Designing an antibody against the ribonuclease P protein component

An arginine in a loop of the target stood out at this site, with both chains of the starting antibody gathered around it. The target was the protein component of ribonuclease P from Ligilactobacillus salivarius, and the binder was an antibody Fv. All structures and binding effects described here were computed, and none was measured.

Target sequence: MRKSYRVKKEAEFQTVFTQGQSCANRQFVVYMLEKPDQKHFRVGISVGKKIGNAVARNWVKRRIRQSLTELKPQLKQDCDFLVIARPTVAYMSMAEVKEHLKHVLKLAKVLGE

Starting design: VH: QVQLQESGPGLVKPSETLSLTCTVSGFLDSDDDYHWVRQAPGKGLEWLGVIIDFELTFYNTPFTSRLTISVDTSKNQFSLKLSSVTAADTAVYYCARQPPDEILHWGQGTLVTVSS VL: EIVLTQSPDFQSVTPKEKVTITCRASQSVSKYLHWYQQKPDQSPKLLIKHATTLESGIPSRFSGSGSGTDFTLTINSLEAEDAATYYCQQGYSLRYTFGQGTKLEIK

A model of the two together, with the target as the first chain:
């Protein structure tokens, strides 16, 4: 995913976390903050140490990023959002990660019709 | 194996704050979710809220302005505060713990009556 | 918010009959639909977890089916002790919700 689509600054991460609206399912917590005038979305991904070692965390991050890439045409463009992986997502297949991420993104109104 | 015990006053006056504590045998685990559920006499079950990762709170919509869920890891407790109570808040209050990939594990429940 | 709608709200049943209770979710809850039984003055008791898995100690006359949005609790041969209120609960998306309950009585 291109650098311009990433929330990189800690202050921006904290802004979405504190001011955004939240939704969750068993696998993910999502925060979404509307950004009128922003031309495309930005996403921050958080996979904590509770998921597992560095290999497990990187594996989960890659599946989230791949899912977001596949969903990109359907994502709301004028927002910043955070995707926080929960422990239940460890060792899930690509298809399972995408299914549950799609569900929570719909709840958060990040994923369109 | 892990046991949950609700504690707090059984009687609360209207307009005051209802405070309950749930003591968890063993330890609080930040991987677990900690919930509160209630049931008014003769009514259905009502989910109140949860604290995730000891910091992320989600509250049922009618309670967003009145409800606070918090954790005290040094005491292996999590707590409920419900402000500005009325008779409608009379209920059995249950705490619950939810490990990853599991269902809610319920406490025994404690009746709280809101009355003058 | 995911609304769970149970059907029926109330049913008067004869012992030995098959009873079916349905729960419809307004959005998919995947497998994360659970069934509870509650008798008067008692705490809720888990019967079925994850739509289909019978909880340990629950009689085999209870079964659950479904996934996604449409779920069913079945009691294959009702016994008098099964007179209770039954709730479905979704544990997939926050905020968690319960169905409104189904009260079963013995004729």
């Amino acid at each position: 995913m291109r650098k311009s689509y990433r929330v990189k600054k800690e202050a921006e991460f904290q802004t979405v976390f504190t001011q955004g609206q939240s939704c969750a399912n068993r696998q993910f917590v999502v925060y979404m903050l509307e950004k009128p005038d922003q031309k495309h979305f930005r996403v921050g991904i958080s996979v904590g140490k509770k998921i597992g070692n560095a290999v497990a965390r990187n594996w989960v991050k890659r599946r989230i990023r791949q899912s977001l890439t596949e969903l990109k045409p359907q994502l709301k463009q004028d927002c910043d959002f955070l995707v926080i992986a929960r422990p239940t997502v460890a060792y899930m297949s690509m298809a399972e990660v995408k299914e549950h991420l799609k569900h929570v993104l719909k709840l958060a109104k990040v994923l369109g019709e | 194996q892990v046991q949950l015990q609700e504690s707090g006053p059984g009687l609360v006056k209207p307009s005051e704050t209802l405070s309950l504590t749930c003591t968890v045998s063993g330890f609080l685990d930040s991987d677990d979710d900690y919930h509160w559920v209630r049931q008014a006499p003769g009514k259905g079950l009502e989910w109140l809220g949860v604290i995730i990762d000891f910091e992320l709170t989600f509250y049922n919509t009618p309670f967003t302005s009145r409800l606070t869920i918090s954790v005290d890891t040094s005491k292996n407790q999590f707590s409920l505060k419900l402000s500005s109570v009325t008779a409608a808040d009379t209920a059995v209050y249950y705490c619950a713990r939810q490990p990853p990939d599991e269902i809610l594990h319920w406490g025994q429940g404690t009746l709280v009556t809101v009355s003058s | 918010e995911i609304v769970l709608t149970q059907s029926p709200d109330f049913q008067s049943v004869t012992p030995k009959e098959k009873v079916t209770i349905t729960c419809r979710a307004s959005q998919s809850v995947s497998k994360y639909l659970h069934w509870y039984q509650q008798k008067p003055d008692q705490s809720p008791k888990l019967l079925i977890k994850h739509a289909t898995t019978l909880e340990s100690g629950i009689p085999s006359r209870f079964s659950g089916s479904g996934s996604g949005t449409d779920f069913t609790l079945t009691i294959n041969s009702l016994e008098a002790e099964d007179a209770a209120t039954y709730y479905c609960q979704q544990g997939y998306s926050l905020r968690y919700t319960f169905g409104q309950g189904t009260k079963l009585e013995i004729k």

Antibody residues are labelled heavy or light and are numbered sequentially along each chain, without a standard antibody scheme. Residues with no chain label belong to the target.

The arginine was R26. At the start, heavy D33 formed salt bridges with it and with R86, heavy Q98 lay against it, and the backbone of heavy P99 hydrogen bonded to it. Light Y32 and light Y92 also touched R26. Further out, heavy F58 covered the strand from S22 to A24, light L94 paired backbone to backbone with A24, and heavy S30 and heavy D53 engaged K50. Each trial was compared with the best design so far, called the working design.

Following heavy P99E + light Y92G in trial 1, predicted binding was greatly reduced. Heavy P99 in CDR-H3 and light Y92 in CDR-L3 had both made backbone hydrogen bonds to R26, and the tyrosine had also rested against N25, H100 and H103. The variant could not be placed reliably on the target. Losing a proline or gaining a glycine tends to loosen a loop, so either mutation could have been responsible.

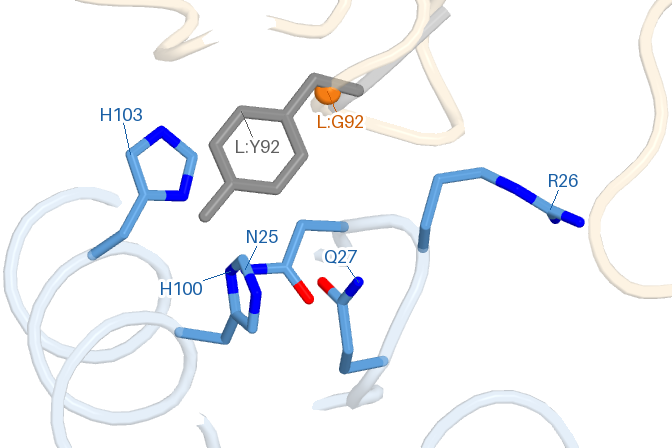
Light Y92G, laid onto the earlier design's pose, with the old side chain in gray, the new residue in orange and target N25, R26, Q27, H100 and H103 in blue. Each close-up shows one of several predicted models, with close polar atoms joined by dashes; the text goes by what most predictions agree on, which may be fewer bonds.

In trial 2, the computed effect of heavy E55M on binding was positive. Neither glutamate nor methionine at this CDR-H2 position kept a steady contact with the target, so direct contacts did not explain the gain. Elsewhere, heavy I52 settled against R86, heavy D101 moved from T88 to Y91, and light K31 formed a salt bridge with E96. Heavy D53 lost its bridge to K50, and heavy F58 left S22. Removing a charge from an acidic surface may have let the interface settle differently. This variant became the working design.

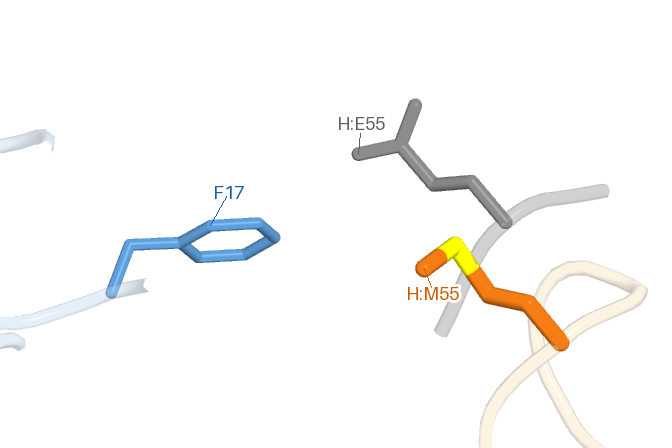
Heavy E55M beside target F17.

For light Y32G + light L94I in trial 3, binding was expected to be far weaker than the working design's. By now light Y32, in CDR-L1, lay against H100 and hydrogen bonded to it, while light L94, in CDR-L3, covered A24, N25 and R26. No dependable complex emerged for the variant. Glycine removed the ring and its hydroxyl, and isoleucine moved a branch closer to the backbone, but their costs could not be separated.

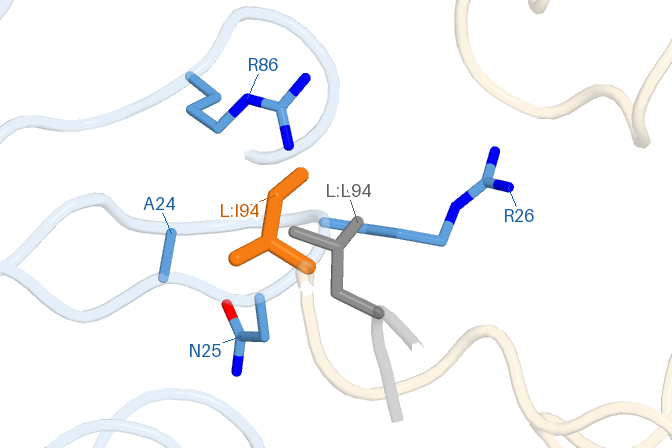
Light L94I with target A24, N25, R26 and R86.

Following heavy P99E alone in trial 4, modelled binding fell sharply. The proline's backbone had hydrogen bonded to R26, whereas the glutamate variant had no trustworthy placement. An acid near an arginine can look attractive, but a backbone hydrogen bond depends on the shape of the loop, which proline probably helped to hold. This mutation was thus damaging even without its partner from trial 1.

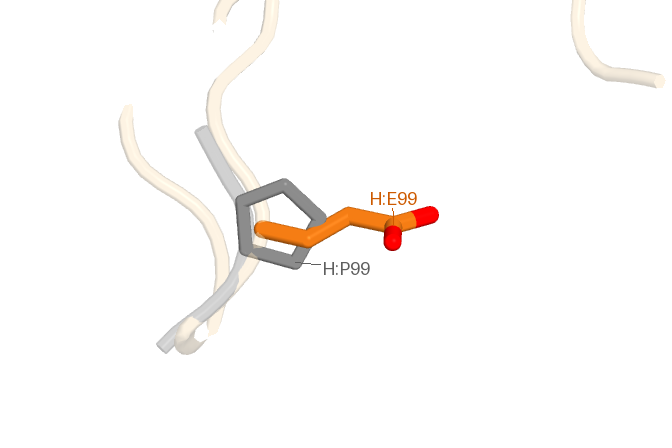
Heavy P99E, with no target residue near enough to be drawn.

The predicted effect of heavy D101P + light Y96H in trial 5 was strongly negative. Heavy D101, in CDR-H3, had leaned on Y91 in a target helix, and light Y96, in CDR-L3, had only grazed R26. The new complex was too uncertain to read. A third consecutive proline may have distorted CDR-H3, although the histidine could also have contributed.

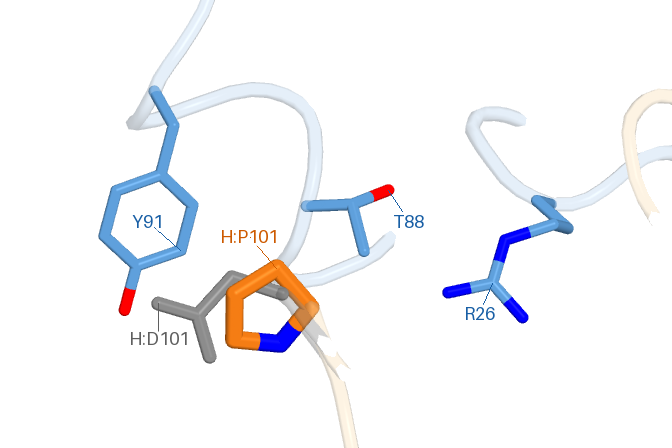
Heavy D101P near target R26, T88 and Y91.

With light Y32S + light L94Q in trial 6, the expectation was much weaker binding. Serine lost the tyrosine's packing and hydrogen bond with H100. Glutamine lay against C23 and A24 and hydrogen bonded to the A24 backbone, but gave up the leucine's contacts with N25 and R26. Heavy D101 also left Y91, and the bridge from light K31 to E96 disappeared. The new hydrogen bonds apparently could not make up for these losses.

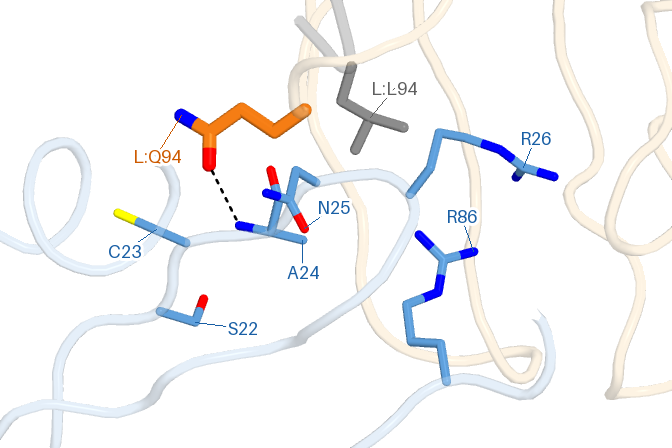
Light L94Q alongside target S22 through R26 and R86.

Following heavy D33Y in trial 7, predicted binding dropped steeply. This CDR-H1 aspartate had bridged both R26 and R86, and with tyrosine there the antibody found no convincing position. A small carboxylate suits the space between two positive side chains, and a neutral ring presumably left their charges less well compensated.

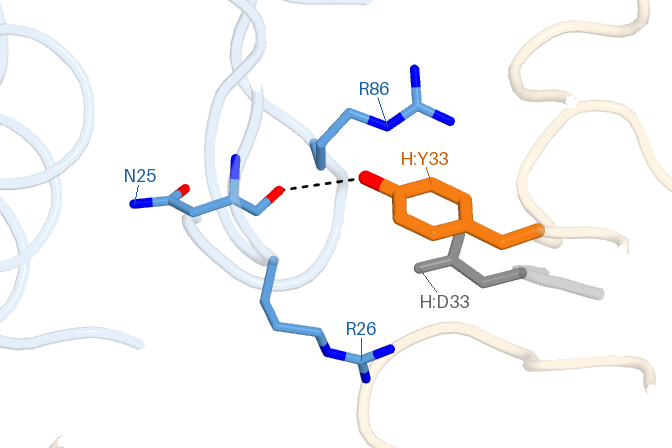
Heavy D33Y with target N25, R26 and R86.

In trial 8, the modelled effect of heavy D33W was strongly negative. The same salt bridges were given up, and again no reliable complex was obtained. Aromatic rings can stack favorably on arginine, yet neither ring tried here replaced the acid. Lost charge, added bulk or both could account for the two results.

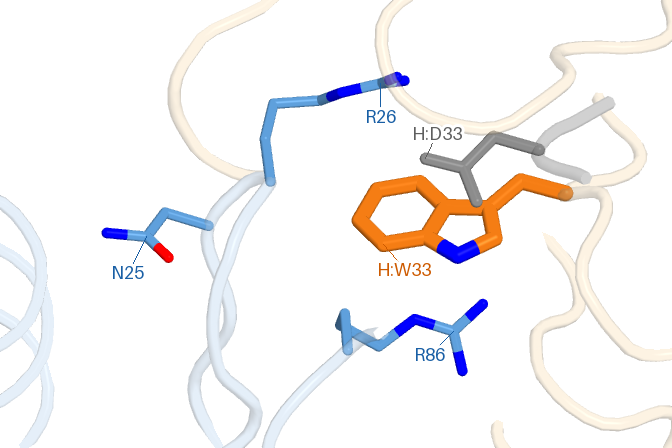
Heavy D33W with target N25, R26 and R86.

For heavy M55R + light K31R in trial 9, binding was expected to be stronger than the working design's. Where methionine had made no lasting contact, heavy R55 lay against F17 and hydrogen bonded to target Y31. Arginine suits such a patch because it offers a long stem for packing and a polar tip. In CDR-L1, light R31 only brushed E96, with which the lysine had formed a salt bridge. The contacts hinted at a benefit on the heavy side, but neither mutation was tested alone. Both were carried forward.

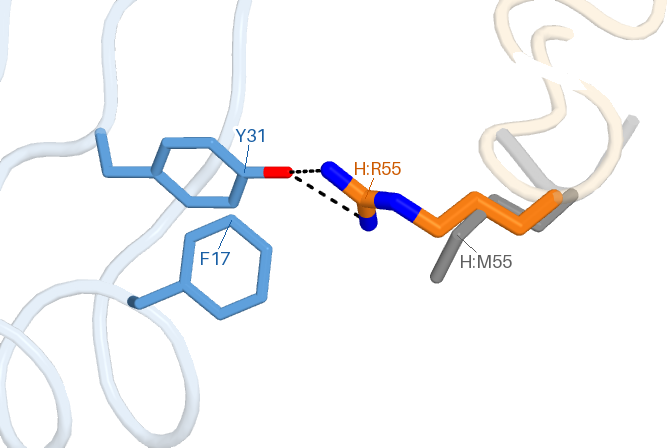
Heavy M55R beside target F17 and Y31.

Following heavy R55F + light G91Y in trial 10, computed binding was reduced. Phenylalanine scarcely reached target Y31 and kept neither the hydrogen bond nor the contact with F17. In CDR-L3, light Y91 pressed against R26, which the glycine had hardly touched, and R26 lost its salt bridge to heavy D33 and its hydrogen bond to heavy P99. The added ring may have crowded R26 away from better partners, though the losses at heavy position 55 could also have mattered.

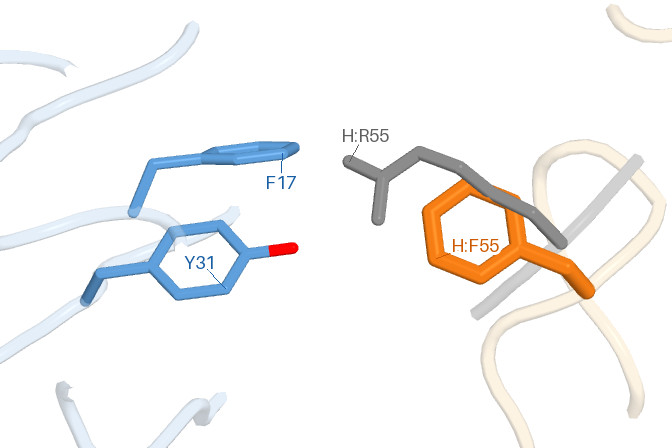
Heavy R55F beside target F17 and Y31.

The effect of heavy P100Y + light Y92N in trial 11 was predicted to be severely negative. Heavy P100, in CDR-H3, had sat against P87, and light Y92 against H100 and H103. The variant's position was too doubtful to assign new contacts. One mutation replaced a compact, rigid residue with a bulky one and the other removed a broad ring, so the fit may have suffered in either place.

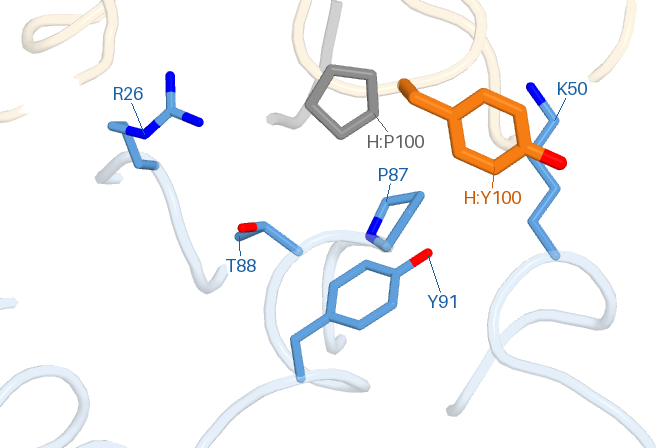
Heavy P100Y among target R26, K50, P87, T88 and Y91.

For heavy D101V in trial 12, expected binding was about on par with the working design's. Valine rested on target Y91 as aspartate had, and light S30 gained a hydrogen bond to E99. Charge therefore seemed dispensable at heavy position 101, unlike what the salt bridges suggested for heavy D33. The working design kept its aspartate.

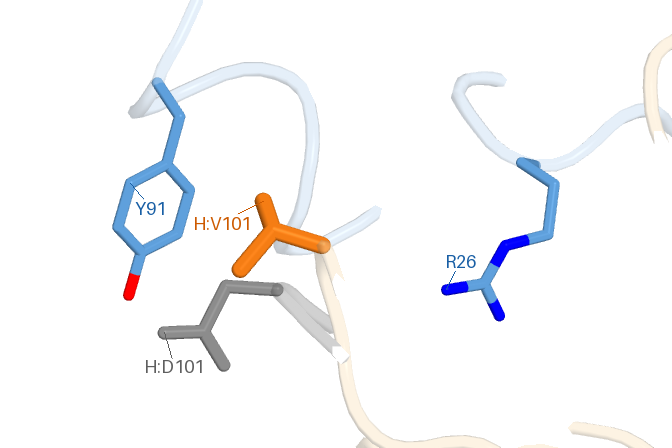
Heavy D101V near target R26 and Y91.

Following heavy R55S + light Y92L in trial 13, binding was predicted to be much reduced. Serine made no steady contact where arginine had reached F17 and target Y31. Leucine kept the tyrosine's contact with H103 but lost H100. Both replacements seemed too short to span their patches, and the penalty could not be divided between them.

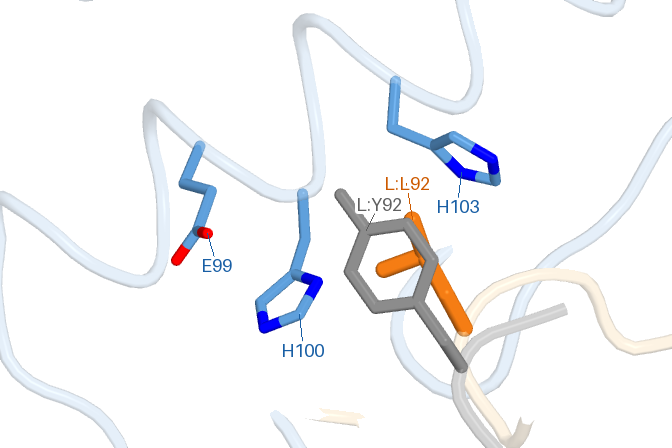
Light Y92L with target E99, H100 and H103.

In trial 14, heavy D31I + heavy P100Y had a large negative effect on modelled binding. In CDR-H1, isoleucine kept the aspartate's contact with P87 but lost its salt bridge to K50, while heavy Y100 lost the proline's contact with P87. Both new residues made backbone hydrogen bonds to R26, and the antibody shifted on the target. Light Y32 slid from H100 to H103, heavy R55 lost its hydrogen bond to target Y31, and light L94 left N25. The new contacts seemed to belong to a poorer overall fit.

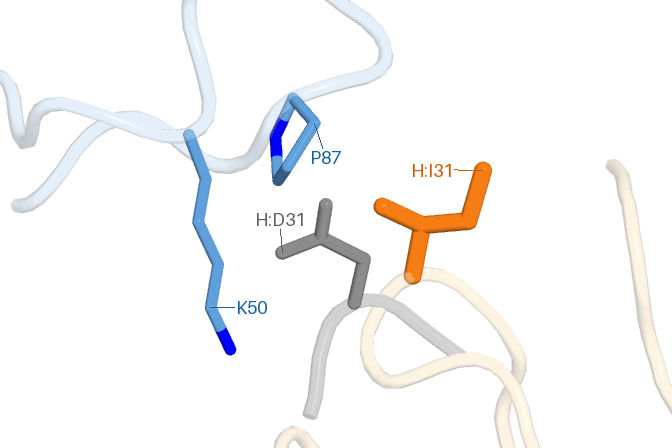
Heavy D31I near target K50 and P87.

The heavy P100V variant of trial 15 was expected to bind far more weakly than the working design. Proline had nestled against P87, and with valine no credible binding arrangement was found. Since valine is also small and nonpolar, the result suggested that proline's ring or its restraint on the backbone mattered. That reading also fitted both trials containing heavy P100Y.

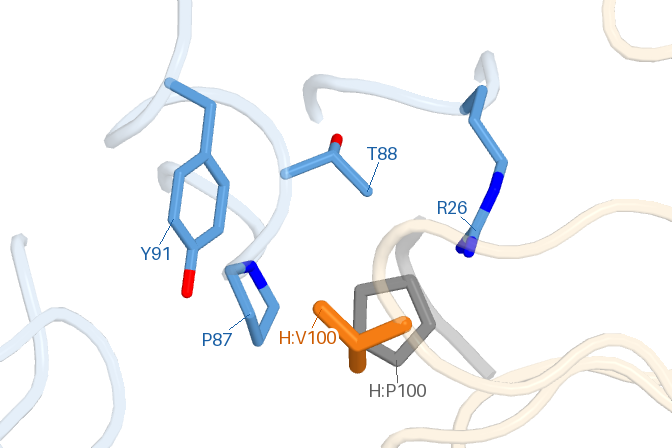
Heavy P100V with target R26, P87, T88 and Y91.

Following light S93D in trial 16, predicted binding was enhanced. Serine and aspartate at this CDR-L3 position both only skimmed H103, so the contacts offered no explanation. An added negative charge might have suited a target rich in lysine and arginine, but no new salt bridge appeared. The mutation joined the working design.

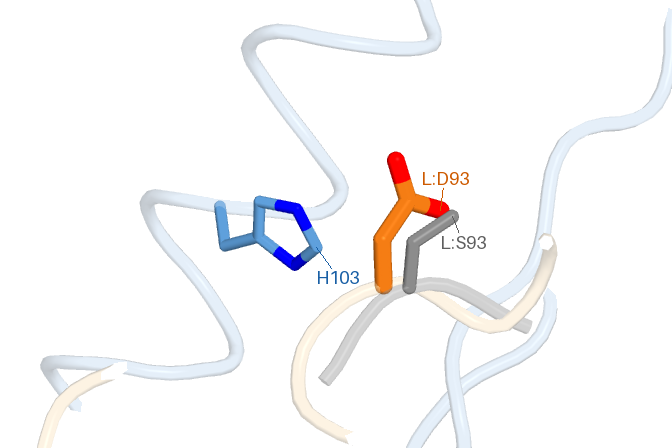
Light S93D beside target H103.

The computed effect of light Y92F in trial 17 was negative. Phenylalanine lay against E99, H100 and H103 just as tyrosine had, and heavy P100 even gained a backbone hydrogen bond to R26, so the contacts did not account for the decline. The only chemical difference was the hydroxyl, which may have suited this polar helix surface. The tyrosine was retained.

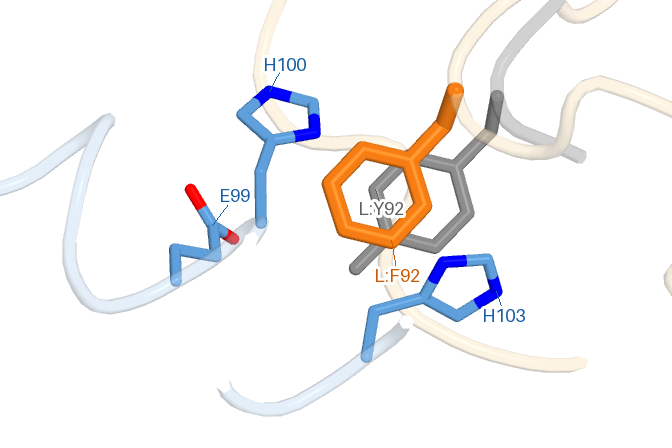
Light Y92F with target E99, H100 and H103.

The best design overall was the variant from trial 16. It differed from the start by heavy E55R + light K31R + light S93D, was predicted to bind far better, and had a confidently modelled interface.

Final design: VH: QVQLQESGPGLVKPSETLSLTCTVSGFLDSDDDYHWVRQAPGKGLEWLGVIIDFRLTFYNTPFTSRLTISVDTSKNQFSLKLSSVTAADTAVYYCARQPPDEILHWGQGTLVTVSS VL: EIVLTQSPDFQSVTPKEKVTITCRASQSVSRYLHWYQQKPDQSPKLLIKHATTLESGIPSRFSGSGSGTDFTLTINSLEAEDAATYYCQQGYDLRYTFGQGTKLEIK

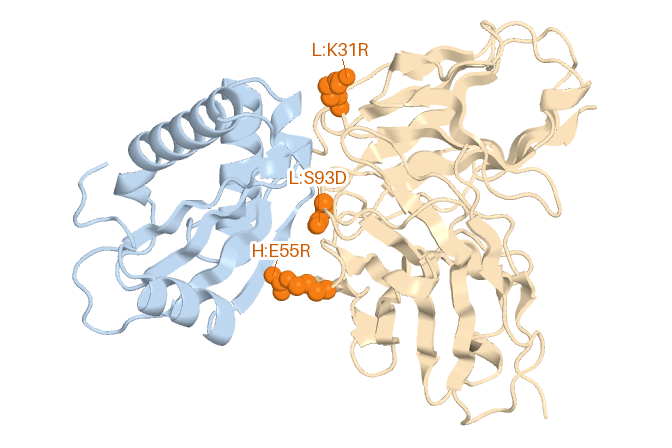
The final complex, with the target in pale blue, the binder in pale orange and the side chains that differ from the start as orange spheres.

Taken together, the predictions favored a binder that met R26 and R86 with a small acid at heavy position 33 and kept heavy P99 and heavy P100 beside R26 and P87. They preferred tyrosine to phenylalanine at light position 92, against the helix bearing E99, H100 and H103. They also supported keeping light Y32 on H100, light L94 over A24 to R26, and heavy D31 near K50, although that evidence came only from paired mutations.

The room for change lay around this core. The predictions favored aspartate at light position 93 and an arginine at heavy position 55 reaching target Y31, the latter introduced together with light R31. They accepted either aspartate or valine at heavy position 101. They disfavored aromatic rings in place of heavy D33, replacement of either CDR-H3 proline, and combinations that shrank the light-chain tyrosines on the helix or added bulk beside R26 at the expense of its existing partners.